# Fitting a helical minibinder to a bacterial DUF4259 protein

How do you get hold of a surface whose greasy patches are surrounded by charge? That was the problem posed by this site on a bacterial DUF4259 domain-containing protein. Its helices presented leucines, isoleucines, a valine and a tyrosine among lysines and acidic residues. A binder had to cover the nonpolar side chains while accommodating charged neighbors that are costly to strip of water.

Here is the target sequence: MGAWGTGNFDNDTALDWVYDLEEYEDTTLIEQTLNAIDEEDIDASSAEEALIAIEVIARLLGNFKDDAYSEDVDKWVKANPLEVSDELLEKAKKTIVLILGENSELRELWEETNDYQSWIDVIKELDGRLRR

And here is the starting binder, 75 residues long: QEEEEEEEEDEEEELRQFEKQMKRFEILKELIEDLMTEADQQGGSEELRQAVRNAHASILAQMRKVPKPKKKKSQ

Predicted structure:
């Protein structure tokens, strides 16, 4: 799985994506990441990228959560106080549902571990921050 | 070991596997139902509502497919 915890920042895919985000001053990477989700086949790395993109969306909405690995995202959001459109917010919410769905490799991997409830709690918490 | 005792151990394992799988689905189902309520209460888009309904239906269908524990023969 390449993860060291159930949090959305607790994997190399997420941290590499955050590094790439630093080259942007708009929502382009966030939108591209969510638009790349194939509803019929969501591999684990695509879901991990989508979840970290959604963490950025939540922070752009003003809903921050302290995390040992979120400093770079928090700095980026404060430097780029972009508006989140209704369309992007709805896309983020739909993407969470898809990642919890039957075609999601990431969910399938977590459900086989003793940490499944913890991972589900992380997703629930993130969804709760997708509000204005 | 008597055959009867071996059948009881098989039944216990089947029950444990059934309960384990049902617990996994119930964890997921609880969150999906919360998301369904949220979408209804906040006026979520039809696309979001449909995605939630599809996920819920899929969970219910998968729960029906979980092998049910066998009954012990009364003999």
């Amino acid at each position: 799985m390449g993860a060291w915890g159930t949090g959305n920042f607790d994997n190399d895919t997420a941290l590499d994506w955050v590094y790439d985000l630093e080259e942007y001053e708009d929502t382009t990477l966030i939108e591209q990441t969510l638009n790349a989700i194939d509803e019929e086949d969501i591999d684990a790395s695509s879901a991990e990228e989508a979840l970290i993109a959604i963490e950025v969306i939540a922070r752009l909405l003003g809903n921050f959560k302290d995390d040992a690995y979120s400093e770079d995202v928090d700095k980026w959001v404060k430097a780029n106080p972009l508006e989140v459109s209704d369309e992007l917010l709805e896309k983020a919410k739909k993407t969470i549902v898809l990642i919890l769905g039957e075609n999601s490799e990431l969910r399938e991997l977590w459900e086989e571990t003793n940490d499944y409830q913890s991972w589900i709690d992380v997703i629930k918490e993130l969804d709760g921050r997708l509000r204005r | 070991q008597e055959e009867e005792e071996e059948e009881e151990e098989d039944e216990e394992e089947e029950l444990r596997q059934f309960e384990k799988q049902m617990k996994r689905f119930e964890i997921l189902k609880e969150l999906i139902e919360d998301l369904m309520t949220e979408a209804d209460q906040q006026g979520g888009s039809e696309e979001l509502r449909q995605a939630v309904r599809n996920a819920h239906a899929s969970i219910l269908a998968q729960m029906r497919k979980v092998p049910k524990p066998k009954k012990k023969k009364s003999q």

All the structures and outcomes you will hear about came from computation, and none was checked at the bench.

The binder's first helix lay along the target's L100, Y116, I120 and K124. A loop reached the target's E90, and a second helix crossed its K94 and V97 toward E102. A script chose the replacements, and each trial was built on the running best and compared with it.

## Trial 1: E2K

We began near the binder's amino terminus, where E2, which had no lasting contact with the target, became lysine. Predicted affinity was essentially unchanged, and the starting design remained the running best. The lysine found no partner either, so the charge reversal was probably too remote to matter.

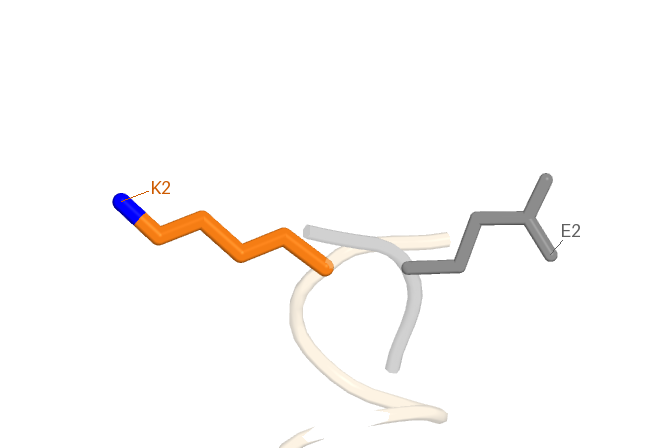
E2K, with the old binder laid onto the new pose, the old side chain gray and the new one orange; target residues, blue in these close-ups, are too distant to appear. Here and below, any dashes link polar atoms that lie close in one sampled model; the description keeps to bonds found in a majority of the models.

## Trial 2: S58K

On the binder's second helix, S58 made a hydrogen bond to the target's E102. Replacing it with lysine was predicted to weaken binding. Yet the lysine lay against E102 and formed a salt bridge with it. Perhaps an exposed ion pair did not repay the cost of restraining such a flexible side chain.

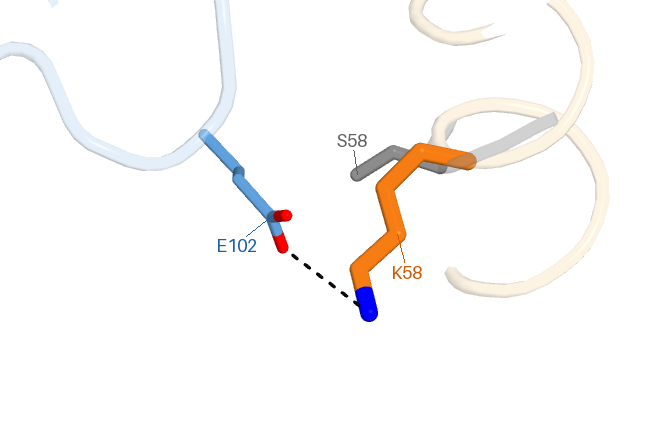
S58K beside the target's E102.

## Trial 3: L48G

The binder's L48 rested against the target's K93 and K94, whose long carbon chains offer nonpolar surface. With glycine there, predicted affinity fell. Glycine held no contact, and the binder also lost the backbone hydrogen bond from S45 to target E90 and the contact of A51 with target K94. The leucine likely seated this whole corner, and glycine may have loosened the helix too.

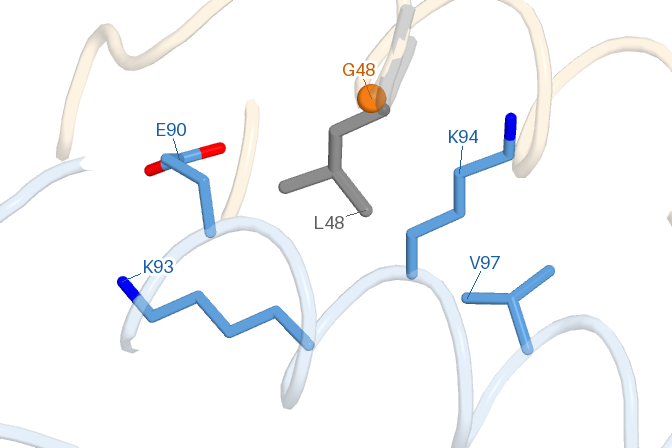
L48G with the target's E90, K93, K94 and V97.

## Trial 4: L31E/I32W/L35F

Now to the middle of the first helix. The binder's L31 nestled among the target's L100, I120, I123 and K124, while I32 touched target L100 and L35 touched target D127. The triple replacement underperformed badly in silico, and no reliable docking emerged. Burying a glutamate among hydrocarbons is expensive, and the aromatic rings may have been crowded, but the causes could not be separated.

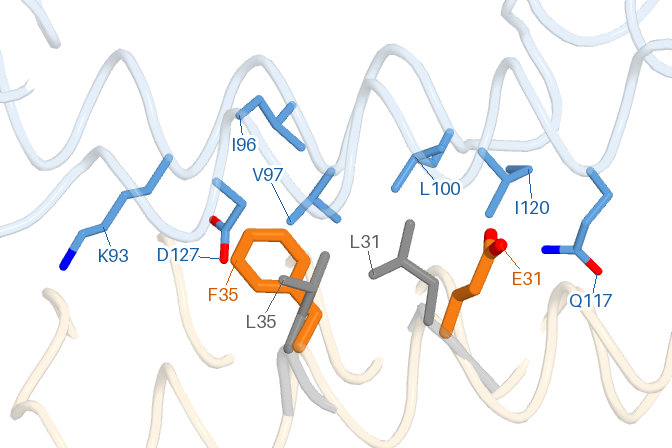
L31E and L35F laid onto the earlier design's pose, near target residues including V97, L100, I120 and D127.

## Trial 5: L31A/L48F/Q62L

This trial changed the binder's L31 in that same nonpolar patch, L48 against the target's K93 and K94, and Q62, which only grazed target E102. Predicted affinity fell sharply. The variant could not be placed with any certainty. Alanine may have left a hollow in the patch, although either accompanying replacement could have contributed.

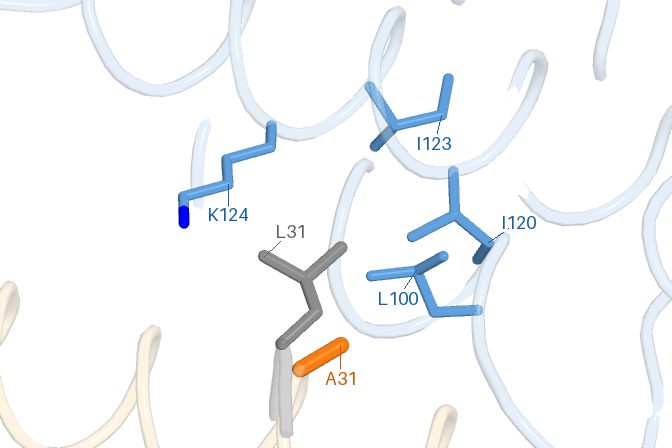
L31A laid onto the earlier design's pose, facing the target's L100, I120, I123 and K124.

## Trial 6: L31F

Here the binder's L31, surrounded by the target's L100, I120, I123 and K124, became phenylalanine. This was predicted to strengthen binding, and the variant became the running best. The ring kept the same neighbors and probably filled the space between them more completely. Elsewhere, binder R24 gained contact with target E111, while D34 lost its salt bridge to target K124 and L35 eased away from target D127.

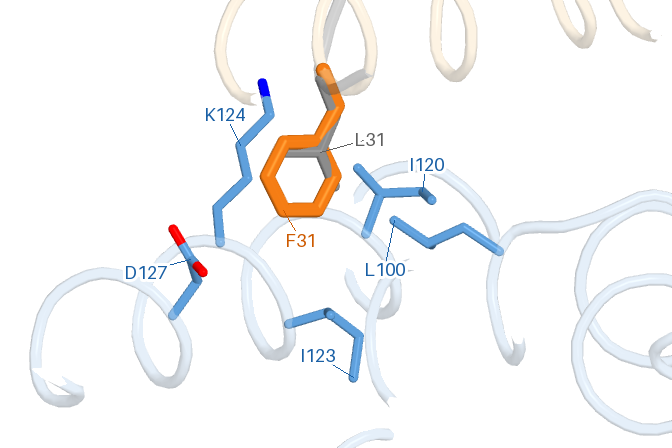
L31F among the target's L100, I120, I123, K124 and D127.

## Trial 7: I27P/L35H/Q62E

The binder's I27 lay against the target's Y116, Q117 and I120. L35 now only brushed target V97, L100 and D127, and Q62 skimmed target E102. Replacing all three was predicted to weaken binding greatly, and left no dependable model of the complex. Proline, which interrupts a helix's backbone hydrogen bonds, was an obvious suspect, but it was never tried alone.

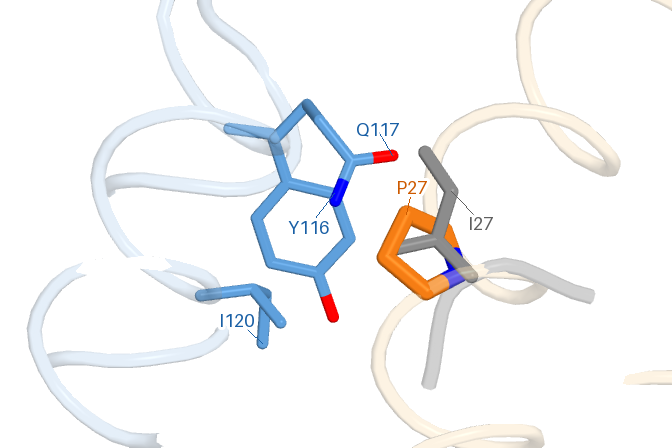
I27P laid onto the earlier design's pose, beside the target's Y116, Q117 and I120.

## Trial 8: L35V

What about changing only the binder's L35, with its light touch on the target's V97, L100 and D127? With valine, predicted affinity dropped steeply, and the binder had no convincing placement. Valine is shorter, branches next to the backbone and suits helices less well, which may have mattered. The leucine's sparse contacts did not explain so large an effect.

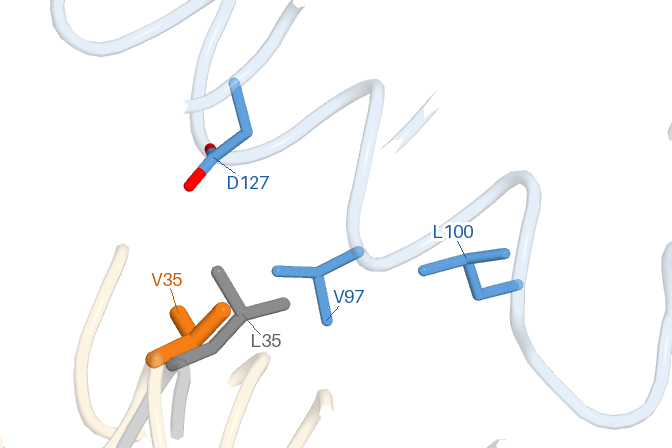
L35V with the target's V97, L100 and D127.

## Trial 9: F31L/I32L/E47D

The binder's F31 occupied the nonpolar patch, I32 touched target L100, and E47 leaned on target K94 in a salt bridge. These conservative replacements together underperformed by a wide margin in silico.

L32 and D47 kept their predecessors' contacts, but L31 did not reach target I123, and binder L28 lost target R107. The binder's D34 and L35 regained target K124 and D127, respectively. Removing the ring probably hurt, given trial 6, though the other replacements may have added to the loss.

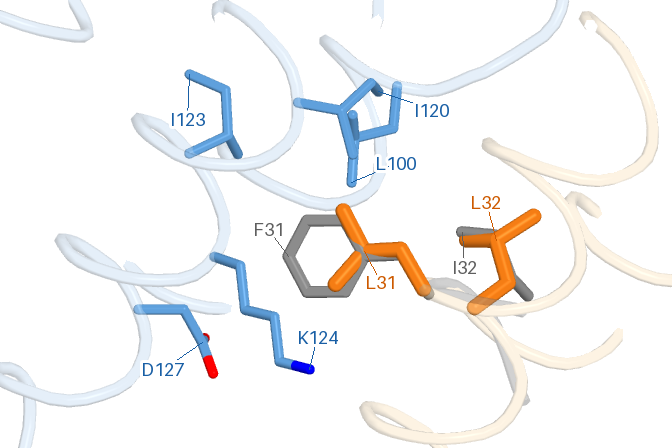
F31L and I32L near the target's L100, I120, I123, K124 and D127.

## Trial 10: E47K

Next came a charge reversal at the binder's E47, the salt-bridge partner of target K94. The variant underperformed the running best in silico. K47 made no stable contact, and binder F31 slipped off target I120. The simplest reading was that an attraction had given way to repulsion between lysines.

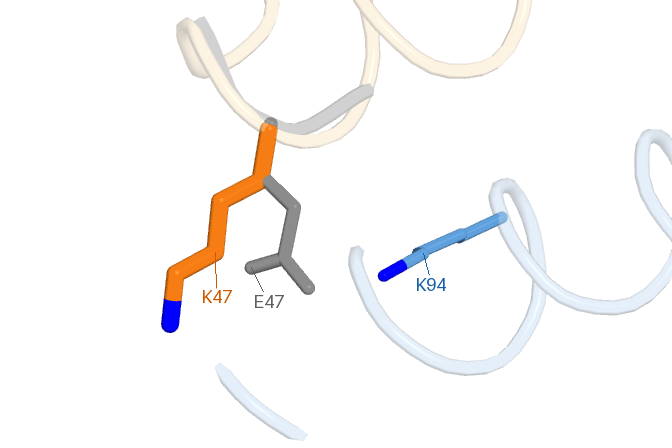
E47K beside the target's K94.

## Trial 11: R24K/E38K/E47Q

The binder's R24 touched the target's E111, E112 and Y116, with a hydrogen bond to the E111 backbone and a salt bridge to E112. E38 sat near the like charge of target D127, and E47 paired with target K94. With all three replaced, predicted affinity fell.

K24 kept the salt bridge but lost the hydrogen bond, Q47 let go of K94, and binder F31 lost target I120. K38 did form a salt bridge with D127, but any benefit was apparently outweighed.

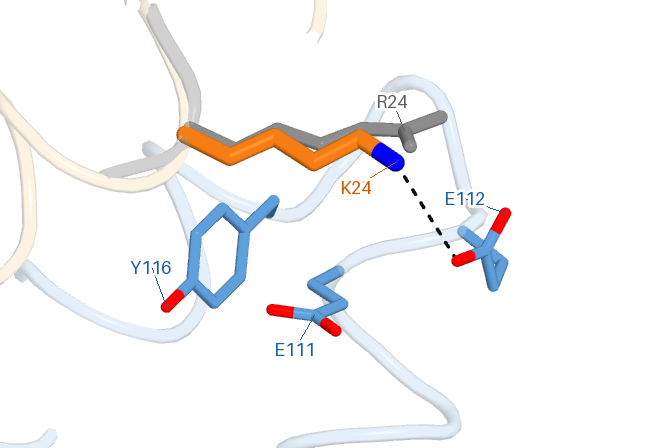
R24K with the target's E111, E112 and Y116.

## Trial 12: I32L/L48R/A55D

The binder's I32 touched target L100, L48 rested on target K93 and K94, and A55 just reached target V97. This combination was predicted to weaken binding severely.

The binder shifted, bringing L32 onto V97 and leaving R48 only skimming target E90 and K94. D55 paired with K94, but binder E47 and A51 lost their respective salt bridge and contact there, and L28 left target R107. Adding charges to a largely nonpolar face may have driven the rearrangement.

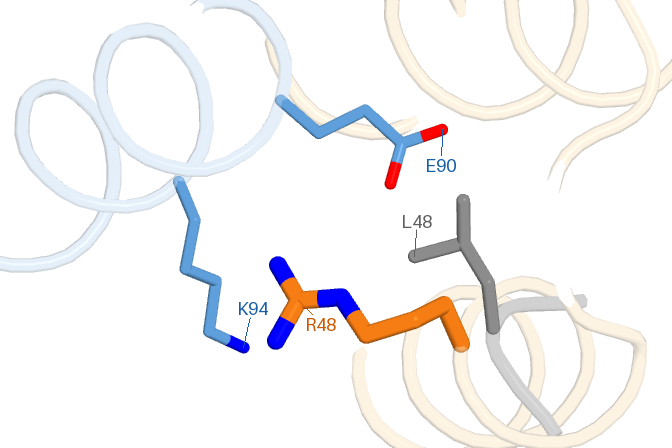
L48R near the target's E90 and K94, with the old binder laid onto the new pose.

## Trial 13: L35F

The binder's L35, in glancing contact with the target's V97, L100 and D127, now became phenylalanine. Predicted affinity fell a long way. The ring pressed against target K93, V97 and D127, while binder I32 lost target L100, suggesting that it wedged the helix out of position. Taken with valine, this hinted at a position particular about shape.

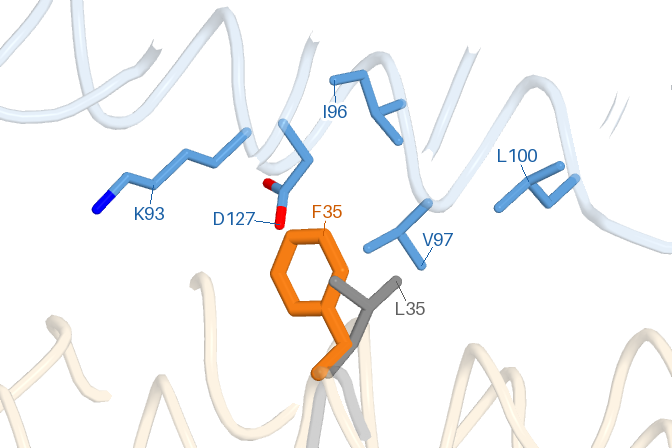
L35F among the target's K93, I96, V97, L100 and D127.

## Trial 14: S45Q

In the binder's loop, S45 made a hydrogen bond to target E90. Glutamine in its place underperformed in silico. It lay against E90 without that bond, and although the backbone of binder L48 gained a hydrogen bond to E90, F31 lost target I120. Serine's short reach probably suited this turn better.

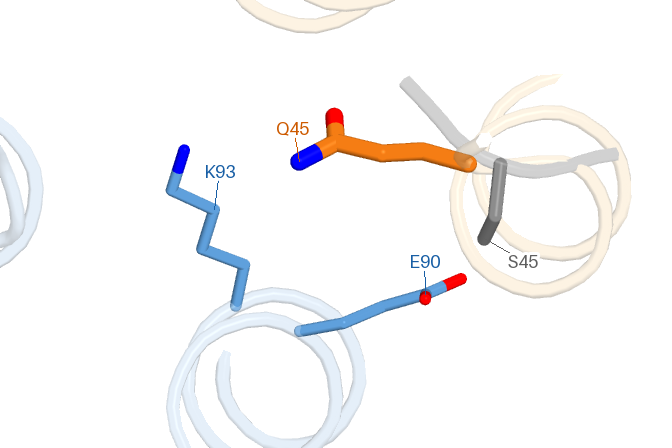
S45Q near the target's E90 and K93.

## Trial 15: L28A/E38N/Q42S

The binder's L28 lay against target L100 and R107, E38 was close to target D127, and Q42 by now only grazed target K93. Shortening all three was predicted to weaken binding.

A28 merely brushed target Y116, N38 hardly met D127, and S42 had no persistent partner. Binder F31 gained D127, but I32 lost L100. Uncovering L100 was a plausible cause, though it was not isolated.

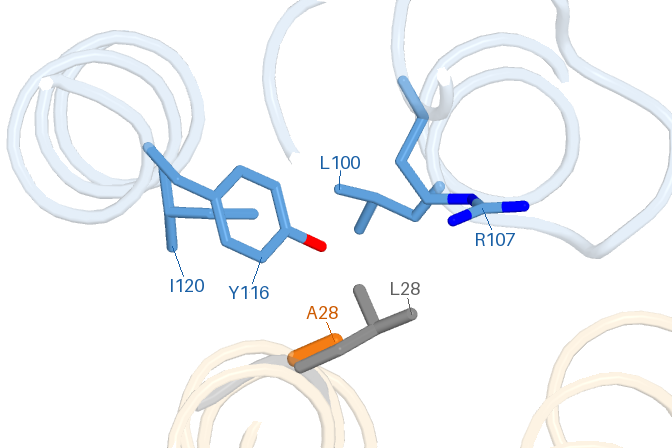
L28A with the target's L100, R107, Y116 and I120.

## Trial 16: R24N/L35M/A51L

The binder's R24 engaged the target's E111, E112 and Y116, L35 lightly touched target V97, L100 and D127, and A51 sat against target K94. Predicted affinity rose, and all three replacements were carried into the new running best.

N24 gave up the salt bridge but kept Y116 and the hydrogen bond to the E111 backbone, while binder K20 gained one to the E112 backbone. M35 settled on V97, and L51 spread across target K94, V97 and L98. Binder F31 traded target I120 for D127, L28 lost target R107, and I32 lost target L100.

Flexible, unbranched methionine may have fitted where valine and phenylalanine had not, and leucine covered more nonpolar surface than alanine. Still, the credit belonged to the combination.

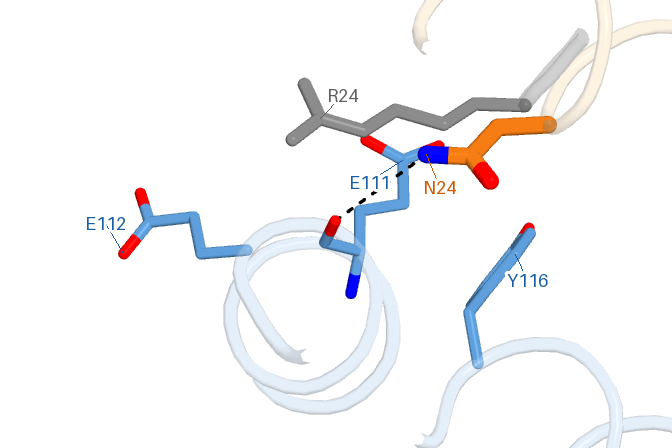
R24N beside the target's E111, E112 and Y116.

## Trial 17: E12A

Early in the first helix, the binder's E12 had no sustained contact with the target. Changing it to alanine left predicted affinity about level, and the running best stood. Alanine also stayed clear of the target, as expected away from the interface.

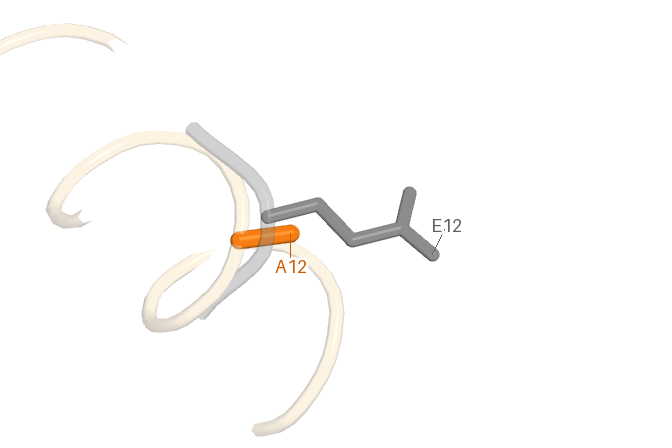
E12A, with no target residue near enough to be drawn.

## Trial 18: Q42E

The binder's Q42 made only marginal contact with target K93. With glutamate, the design performed much the same in silico, and the replacement was not kept. E42 remained just as marginal, so the opposite charges apparently never formed a useful pair.

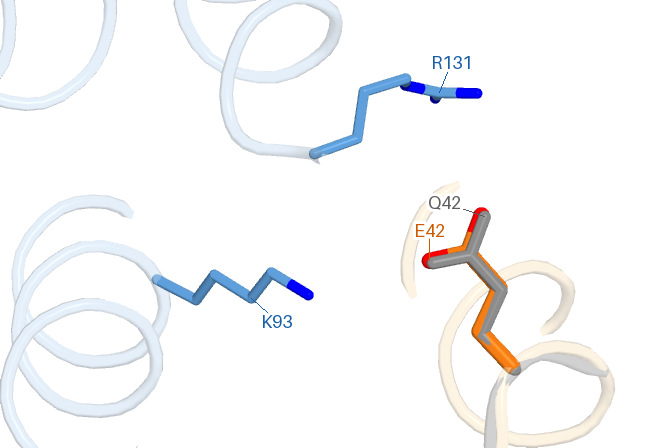
Q42E near the target's K93 and R131.

## The overall best: R24N/L31F/L35M/A51L

The best design came from trial 16. It far outperformed the starting binder in silico, and its interface was predicted with confidence.

Its sequence was: QEEEEEEEEDEEEELRQFEKQMKNFEILKEFIEDMMTEADQQGGSEELRQLVRNAHASILAQMRKVPKPKKKKSQ

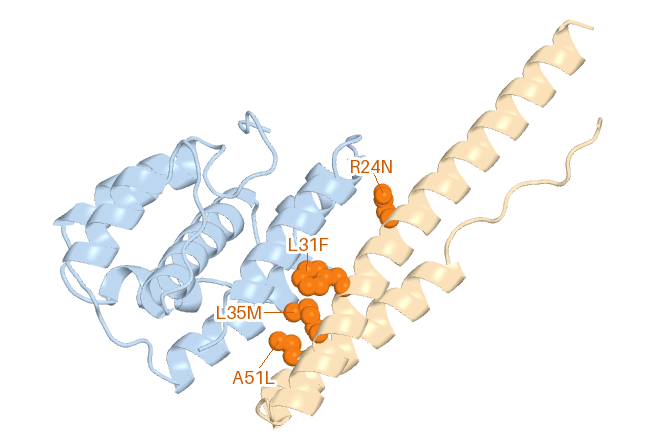
The final complex, with the target pale blue, the binder pale orange and the side chains that differ from the start as orange spheres.

So what did this target want? The predictions favored a nonpolar center, with phenylalanine at binder position 31 against target L100 and I123, flanked by binder I27 and L28. They favored leucine at 48 over the target's K93 and K94 and, as part of a combination, methionine at 35 and leucine at 51 around target V97.

At the rim, they favored serines at binder positions 45 and 58, hydrogen-bonded to target E90 and E102, and glutamate at 47 facing target K94. Position 24 reached the target's E111 backbone with either arginine or asparagine. The replacements tried at 2, 12 and, on its own, 42 made little difference.

The predictions argued against valine or phenylalanine at binder position 35, glycine at 48, glutamine at 45, and lysine at 47 or 58. With less certainty, since these came in combinations, they discouraged proline in the first helix and small or charged residues on the nonpolar face. Above all, a new salt bridge was no guarantee of higher predicted affinity, and both improvements came with larger nonpolar side chains that appeared to suit the space available.